Engineer: What is the target?

Analyst: It is the epsilon chain of chloroplast ATP synthase, from the flowering plant group Pentapetalae. The site is a largely hydrophobic stretch of beta strands and their adjoining loops.

Engineer: The target sequence is MTLNLCVLTHNRIVWDSEVKEIILSTNSGQIGVLPNHAPIATVVDIGILRIRLNDQWLTMALMGGFARIVNNEITIFGKDAEKGSDIDPQEAQQALEIAEANLRKAEGKRQTIEANLALRWARTRVKAINAIS

The starting design, a 71-residue minibinder, is MTFAELVEIFLDILKALGGDPDDIDEAFRIAREAASLDDPKERRRIFIKQALKLLDRVARRQARRKARRRR

A model of the two together, with the target as the first chain:
Amino acid sequence: MTLNLCVLTHNRIVWDSEVKEIILSTNSGQIGVLPNHAPIATVVDIGILRIRLNDQWLTMALMGGFARIVNNEITIFGKDAEKGSDIDPQEAQQALEIAEANLRKAEGKRQTIEANLALRWARTRVKAINAIS
Amino acid sequence: MTFAELVEIFLDILKALGGDPDDIDEAFRIAREAASLDDPKERRRIFIKQALKLLDRVARRQARRKARRRR
Repeated sequence: MTLNLCVLTHNRIVWDSEVKEIILSTNSGQIGVLPNHAPIATVVDIGILRIRLNDQWLTMALMGGFARIVNNEITIFGKDAEKGSDIDPQEAQQALEIAEANLRKAEGKRQTIEANLALRWARTRVKAINAIS
Repeated sequence: MTFAELVEIFLDILKALGGDPDDIDEAFRIAREAASLDDPKERRRIFIKQALKLLDRVARRQARRKARRRR
């Protein structure tokens, strides 16, 4: 049995094929989805989407969004999404260093909130590069 | 996936997040405006962009309501 996973952002389809399992970060924690999972619609948090193909795991960085799971169909509307294999490691490391510097320089509540989100995203992108099973 | 299926998924998520009747009216407006576009790729792009904005607004509103109830 398989799941049909579709990950969409406003400008592209990032993933559209059958998978065996996913692990998704939600606002209530991580959930594992296998075939015949109960219906759920939820907020997706900034984090790693793990995708199992047979005995191989792949990763995708998600910048948050929303998901619906029903009848073995998973649809994720992502605010942004990048497959781990598509991320340039040097660019991701540089972006992480910039995000860390921006947090140190942040003044006031709004800038600090924005800097923390950027840092979470940059960390997630770096993690996505290295998480291959 | 058809455009009609995307709209259905959007509405399912919106209702699950606690969208009220005004949110549902806005959702249909978003769907109708996107549906008027002839180019399927542009229709999807506009729809998903606007759908995400509405879902964010609803999700943030509901998170604030939950935080206030626990005080």

How do they meet?

Analyst: Binder helices 1 and 3 lie against the target's L8, F66 and F77, with its H10, R68 and K79 nearby. Every structure and outcome here is a computational prediction, not an experimental measurement. Each round is compared with the parent, the best design so far.

Engineer: Round 1 makes I13V and A59I. Binder I13 rests on target F66, A67, R68 and F77, while A59 grazes V43 and F66. What happens?

Analyst: Predicted binding is greatly reduced, and no reliable pose emerges. Valine may underfill a central position, or isoleucine may crowd the space alanine fits.

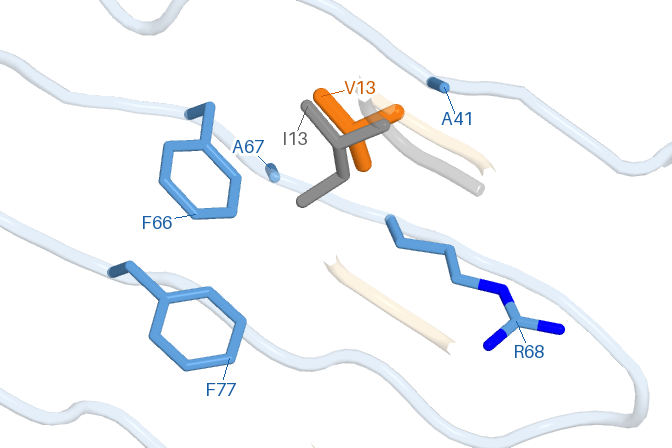
I13V beside target A41, F66, A67, R68 and F77, with the old side chain gray, the new one orange and target residues blue. Dashes in these pictures mark polar contacts in a single prediction; the text counts only contacts that most of the models share.

Engineer: Round 2 pairs L17I with I48R. Binder L17 touches target F66, and I48 lies against L8 and H10.

Analyst: The variant is far inferior by the score and cannot be placed with confidence. Putting a charge against the target's L8 could be costly, though isoleucine's different branching at 17 may also contribute.

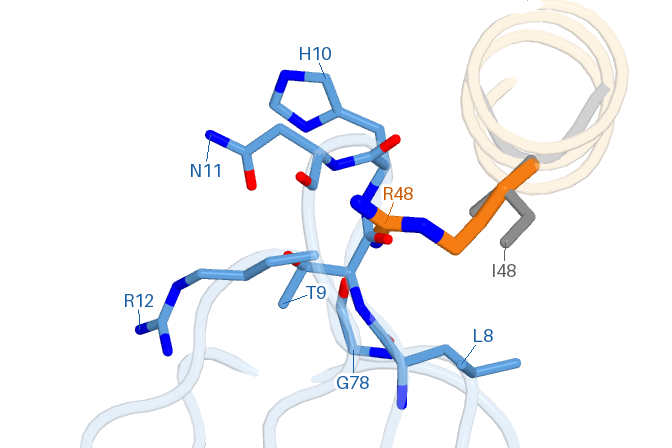
I48R laid onto the parent's pose, near target L8, T9, H10, N11, R12 and G78.

Engineer: Round 3 tries I9V and D56S. Binder I9 contacts target R68, T75 and F77; D56 touches F66 and forms a salt bridge with K79.

Analyst: Predicted binding is improved, so this becomes the parent. V9 keeps the same partners, while S56 only brushes F66 and K79. Binder L52 gains target K79, and binder M1 leaves C6. A smaller side chain may let the helices settle closer, but neither change can take the credit alone.

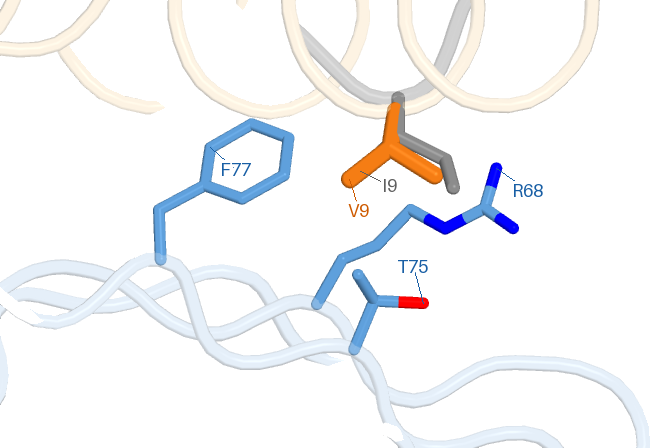
I9V with target R68, T75 and F77.

Engineer: What about L6F with F10A in round 4? Binder L6 sits on target F77, which F10 hardly reaches.

Analyst: The pair is predicted to weaken binding sharply. F6 meets target L8 instead of F77, and A10 remains marginal. Binder I13 also loses F77, and I48 loses its contact with T9 in this parent. The new ring may disturb how the helices sit, or alanine may leave them less supported.

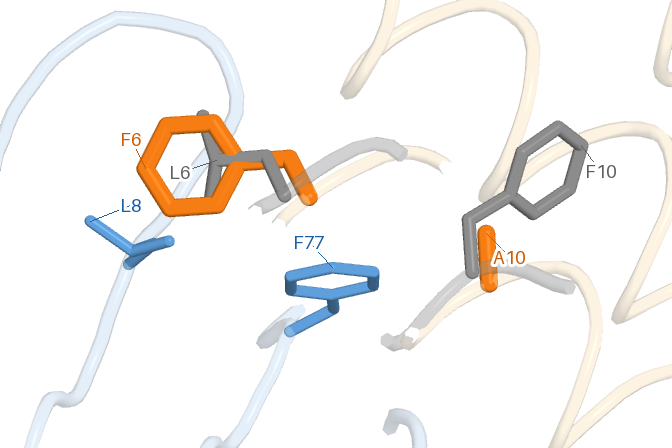
L6F and F10A near target L8 and F77.

Engineer: Round 5 combines L6Q and I48L. Binder L6 contacts target F77, and I48 covers L8, T9 and H10.

Analyst: Predicted binding is essentially unchanged, and the parent stays. Q6 lies on target L8, while L48 keeps its partners and adds F77. Binder M1, R44 and K49 pick up target C6, R12 and H10, respectively. Leucine may make up for what glutamine gives away.

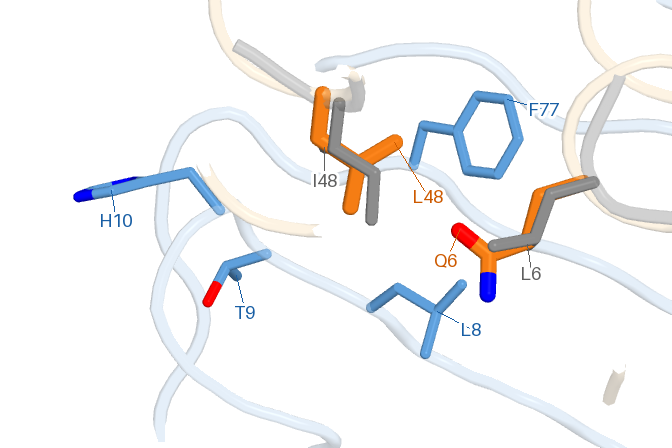
I48L and L6Q among target L8, T9, H10 and F77.

Engineer: Round 6 takes L6Q with L52A. Binder L6 touches target F77, and L52 spans F66, F77 and K79.

Analyst: Predicted binding falls steeply, with no dependable pose. Since Q6 is tolerated alongside L48, suspicion falls on L52A, which probably leaves a cavity at the two target rings.

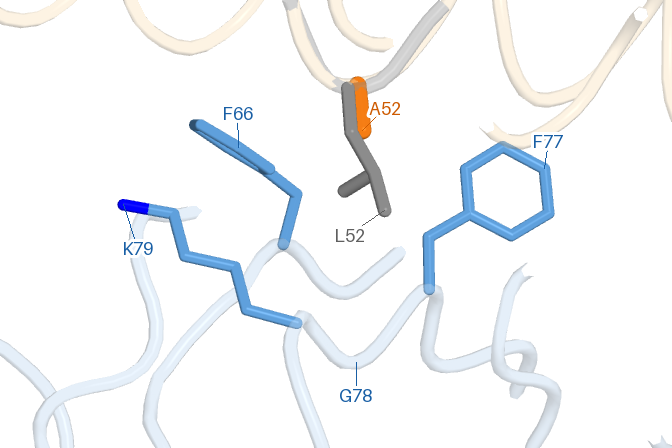
L52A laid onto the parent's pose, near target F66, F77, G78 and K79.

Engineer: Round 7 brings E8P and S56D. Binder E8 skims target R68, and S56 skims F66 and K79.

Analyst: The score is about level, so neither is kept. P8 stays peripheral, and D56 regains the F66 contact and the K79 salt bridge. Binder M1 touches target C6 and makes a backbone hydrogen bond to D16. The salt bridge seems optional, although proline, which often strains helices, could mask a benefit.

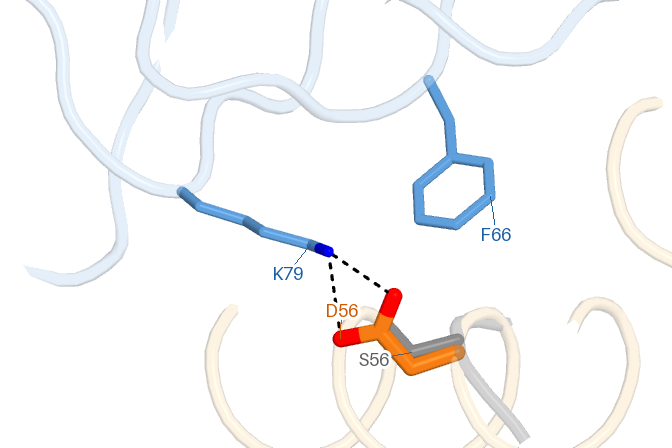
S56D with target F66 and K79.

Engineer: In round 8 the changes are R44K and L55R. Binder R44 leans on target I13, and L55 on F66.

Analyst: Binding is predicted to be much weaker, and the pose is uncertain. Lysine preserves the charge at 44, so a charged arginine against the target's F66 is the likelier problem, though the two are not separated.

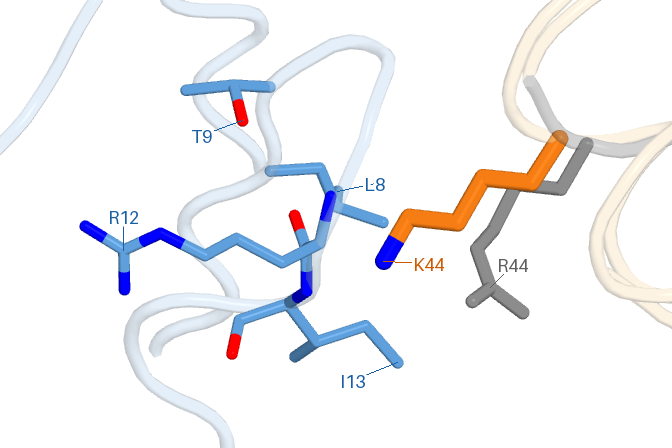
R44K laid onto the parent's pose, near target L8, T9, R12 and I13.

Engineer: Round 9 has L6V and L55I, replacing the binder leucines on target F77 and F66, respectively.

Analyst: This is far inferior by the score, without a trustworthy pose. Both replacements stay hydrophobic, but they branch next to the backbone, which suits helices less well and may spoil the fit.

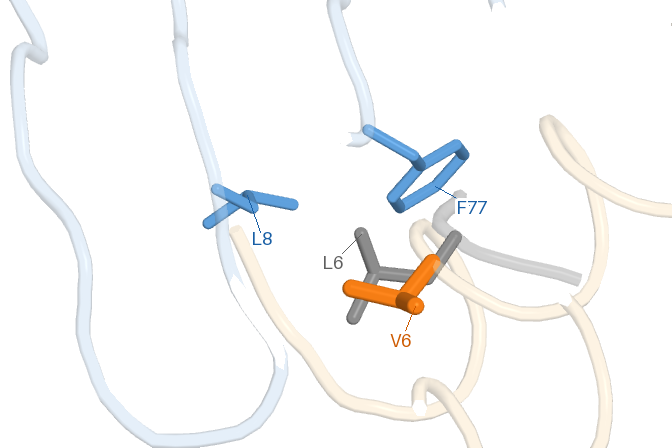
L6V near target L8 and F77.

Engineer: How do V9K and K49N fare in round 10? Binder V9 contacts target R68, T75 and F77, and K49 barely reaches H10.

Analyst: Predicted binding is heavily reduced. K9 keeps T75 and F77 and forms a salt bridge with target E73, but leaves R68. N49 remains marginal, while binder A16 gains R68 and L17 gains A41. The new ion pair may not repay placing lysine in a hydrophobic spot near the target's positive R68; K49N could also matter.

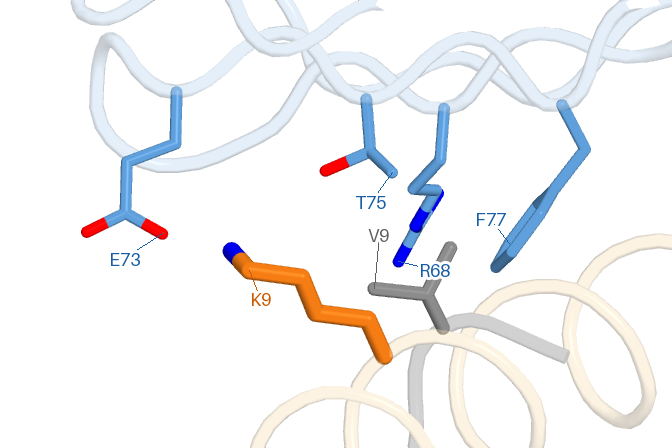
V9K with target R68, E73, T75 and F77.

Engineer: Round 11 joins L6F to D12S. Binder L6 rests on target F77, and D12 lies against R68, forming a salt bridge.

Analyst: Together they are predicted to weaken binding greatly. F6 again moves to target L8, and S12 scarcely touches R68. Losing the salt bridge is a plausible cost, but F6 clouds that reading.

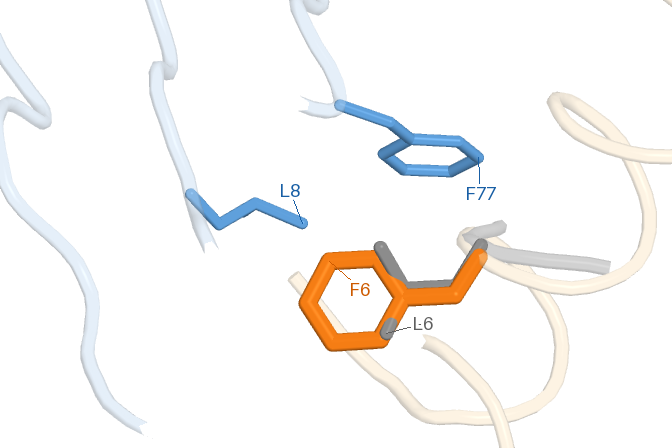
L6F beside target L8 and F77.

Engineer: Round 12 introduces R44V and K49L. Binder R44 contacts target I13, and K49 brushes H10.

Analyst: Predicted binding drops a long way, and no convincing pose is found. Valine may be too short to reach the target's I13, and both changes remove positive charge from helix 3.

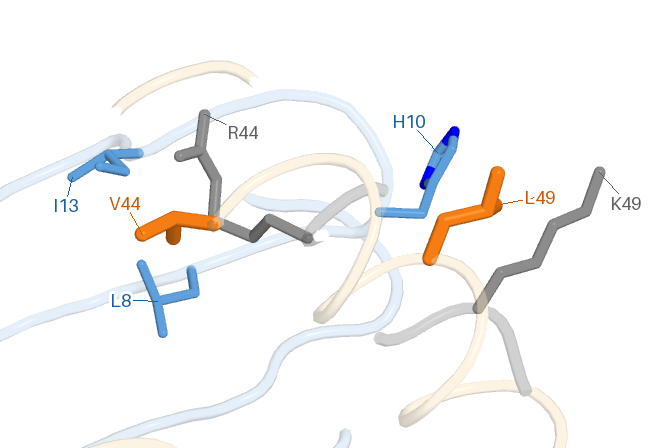
R44V and K49L near target L8, H10 and I13.

Engineer: Round 13 uses F10Y and L17F. Binder F10 is at the fringe of target F77, and L17 sits on F66.

Analyst: By the score it is much inferior, with an unresolved pose. A ring at 17 may be the wrong shape beside the target's F66, or tyrosine's hydroxyl may be poorly accommodated.

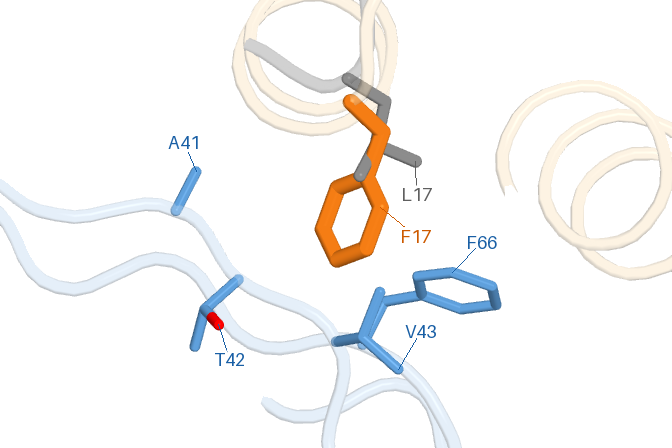
L17F laid onto the parent's pose, near target A41, T42, V43 and F66.

Engineer: Round 14 makes R44Q and L55W, where the old binder residues touch target I13 and F66, respectively.

Analyst: Predicted binding is severely reduced, and the placement is unreliable. Tryptophan may be too bulky here. However, each round changing R44 or L55 alters something else too, so their importance remains an inference.

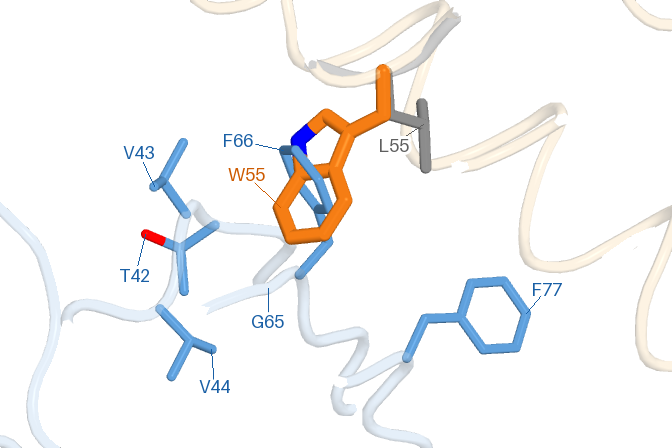
L55W laid onto the parent's pose, near target T42, V43, V44, G65, F66 and F77.

Engineer: Round 15 tests E8D and F10L. Binder E8 only grazes target R68, as F10 does F77.

Analyst: Predicted binding holds roughly steady, and the parent is retained. Both new residues remain peripheral. Binder A16 gains target A41, I48 gains F77 and L52 gains G78, while I13 loses F77. Position 10 apparently does not require a ring.

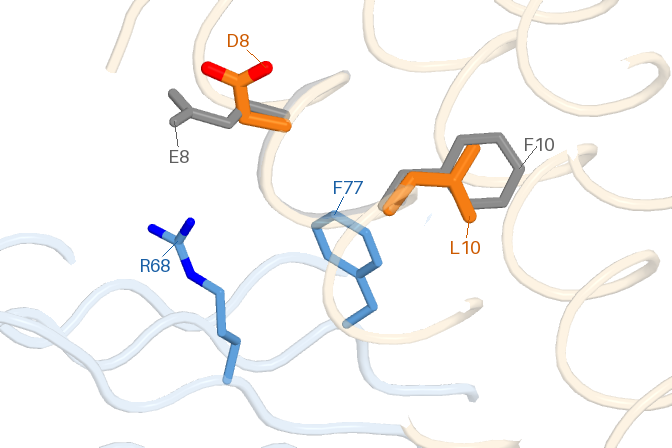
E8D and F10L with target R68 and F77.

Engineer: Round 16 couples L6F and L17M. Binder L6 lies on target F77, and L17 on F66.

Analyst: A large loss of binding is predicted. F6 touches target L8 and F77, and M17 keeps F66, but the pose shifts and binder I48 loses T9. Every variant with F6 fares badly, suggesting that the ring fits poorly, though it never appears alone.

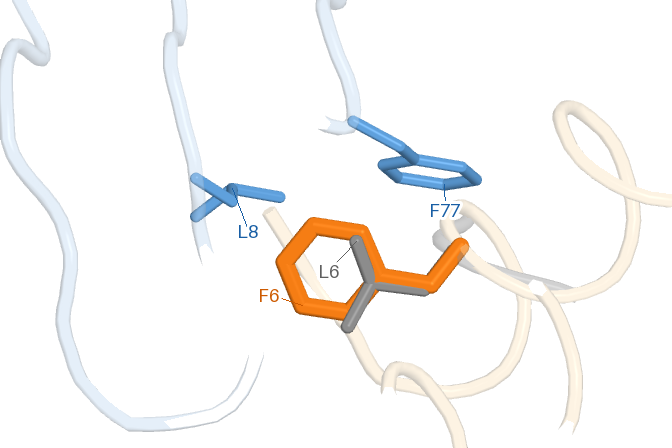
L6F against target L8 and F77.

Engineer: Round 17 makes F10M and D25R. Binder F10 barely meets target F77, and D25, on helix 2, has no consistent target contact.

Analyst: The variant is superior by the score and becomes the parent. M10 still only brushes F77, and R25 has no lasting contact. Elsewhere, binder M1 gains target C6, A16 gains A41 and L52 gains G78. The latter two also appear in round 15 without benefit, so contacts do not readily explain this result. Internal packing or overall charge might.

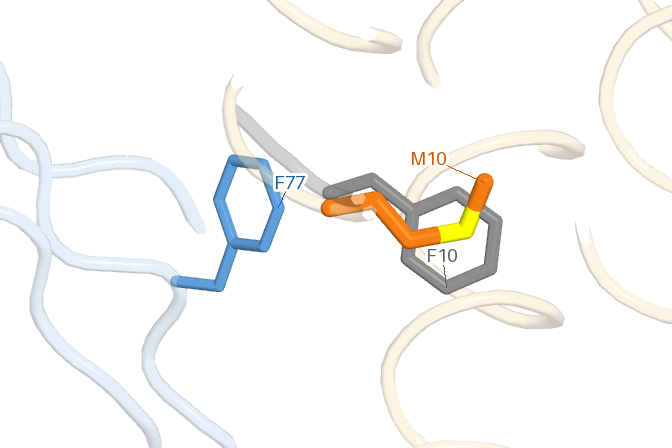
F10M beside target F77.

Engineer: Which design is best overall?

Analyst: The round 17 design, carrying I9V, F10M, D25R and D56S. It is far superior to the start by the score, with a confidently predicted interface. Its sequence is MTFAELVEVMLDILKALGGDPDDIREAFRIAREAASLDDPKERRRIFIKQALKLLSRVARRQARRKARRRR

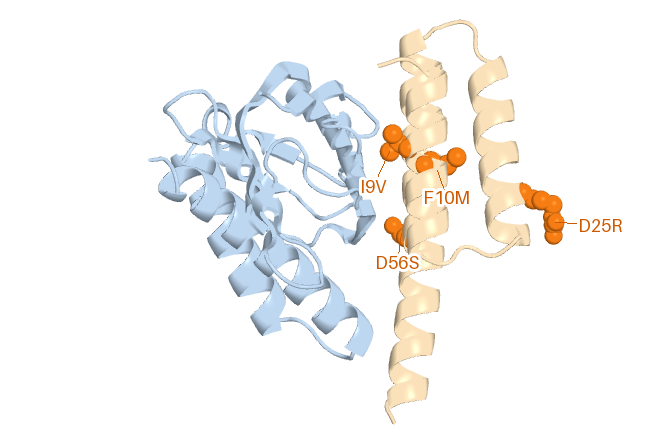
The final complex, with the target pale blue, the binder pale orange and the side chains that differ from the start as orange spheres.

Engineer: What does this target want from a binder?

Analyst: The predictions favor well-fitted aliphatic side chains over the target's F66, F77 and L8. On binder helix 1, that means leucine at 6 and 17, valine at 9 and isoleucine at 13. On helix 3, it means isoleucine or leucine at 48, leucine at 52 and 55, and a small alanine at 59. Around these, they favor keeping binder D12 paired with target R68, and binder R44 against target I13. Methionine suits binder position 10, and a salt bridge from 56 appears dispensable.

Because changes come in pairs, the cautions are tentative. The predictions disfavor charges at binder positions 9, 48 and 55, aromatic rings at 6, 17 and 55, shrinking 13 or 52, and replacing the leucines at 6, 17 or 55 with side chains that branch next to the backbone.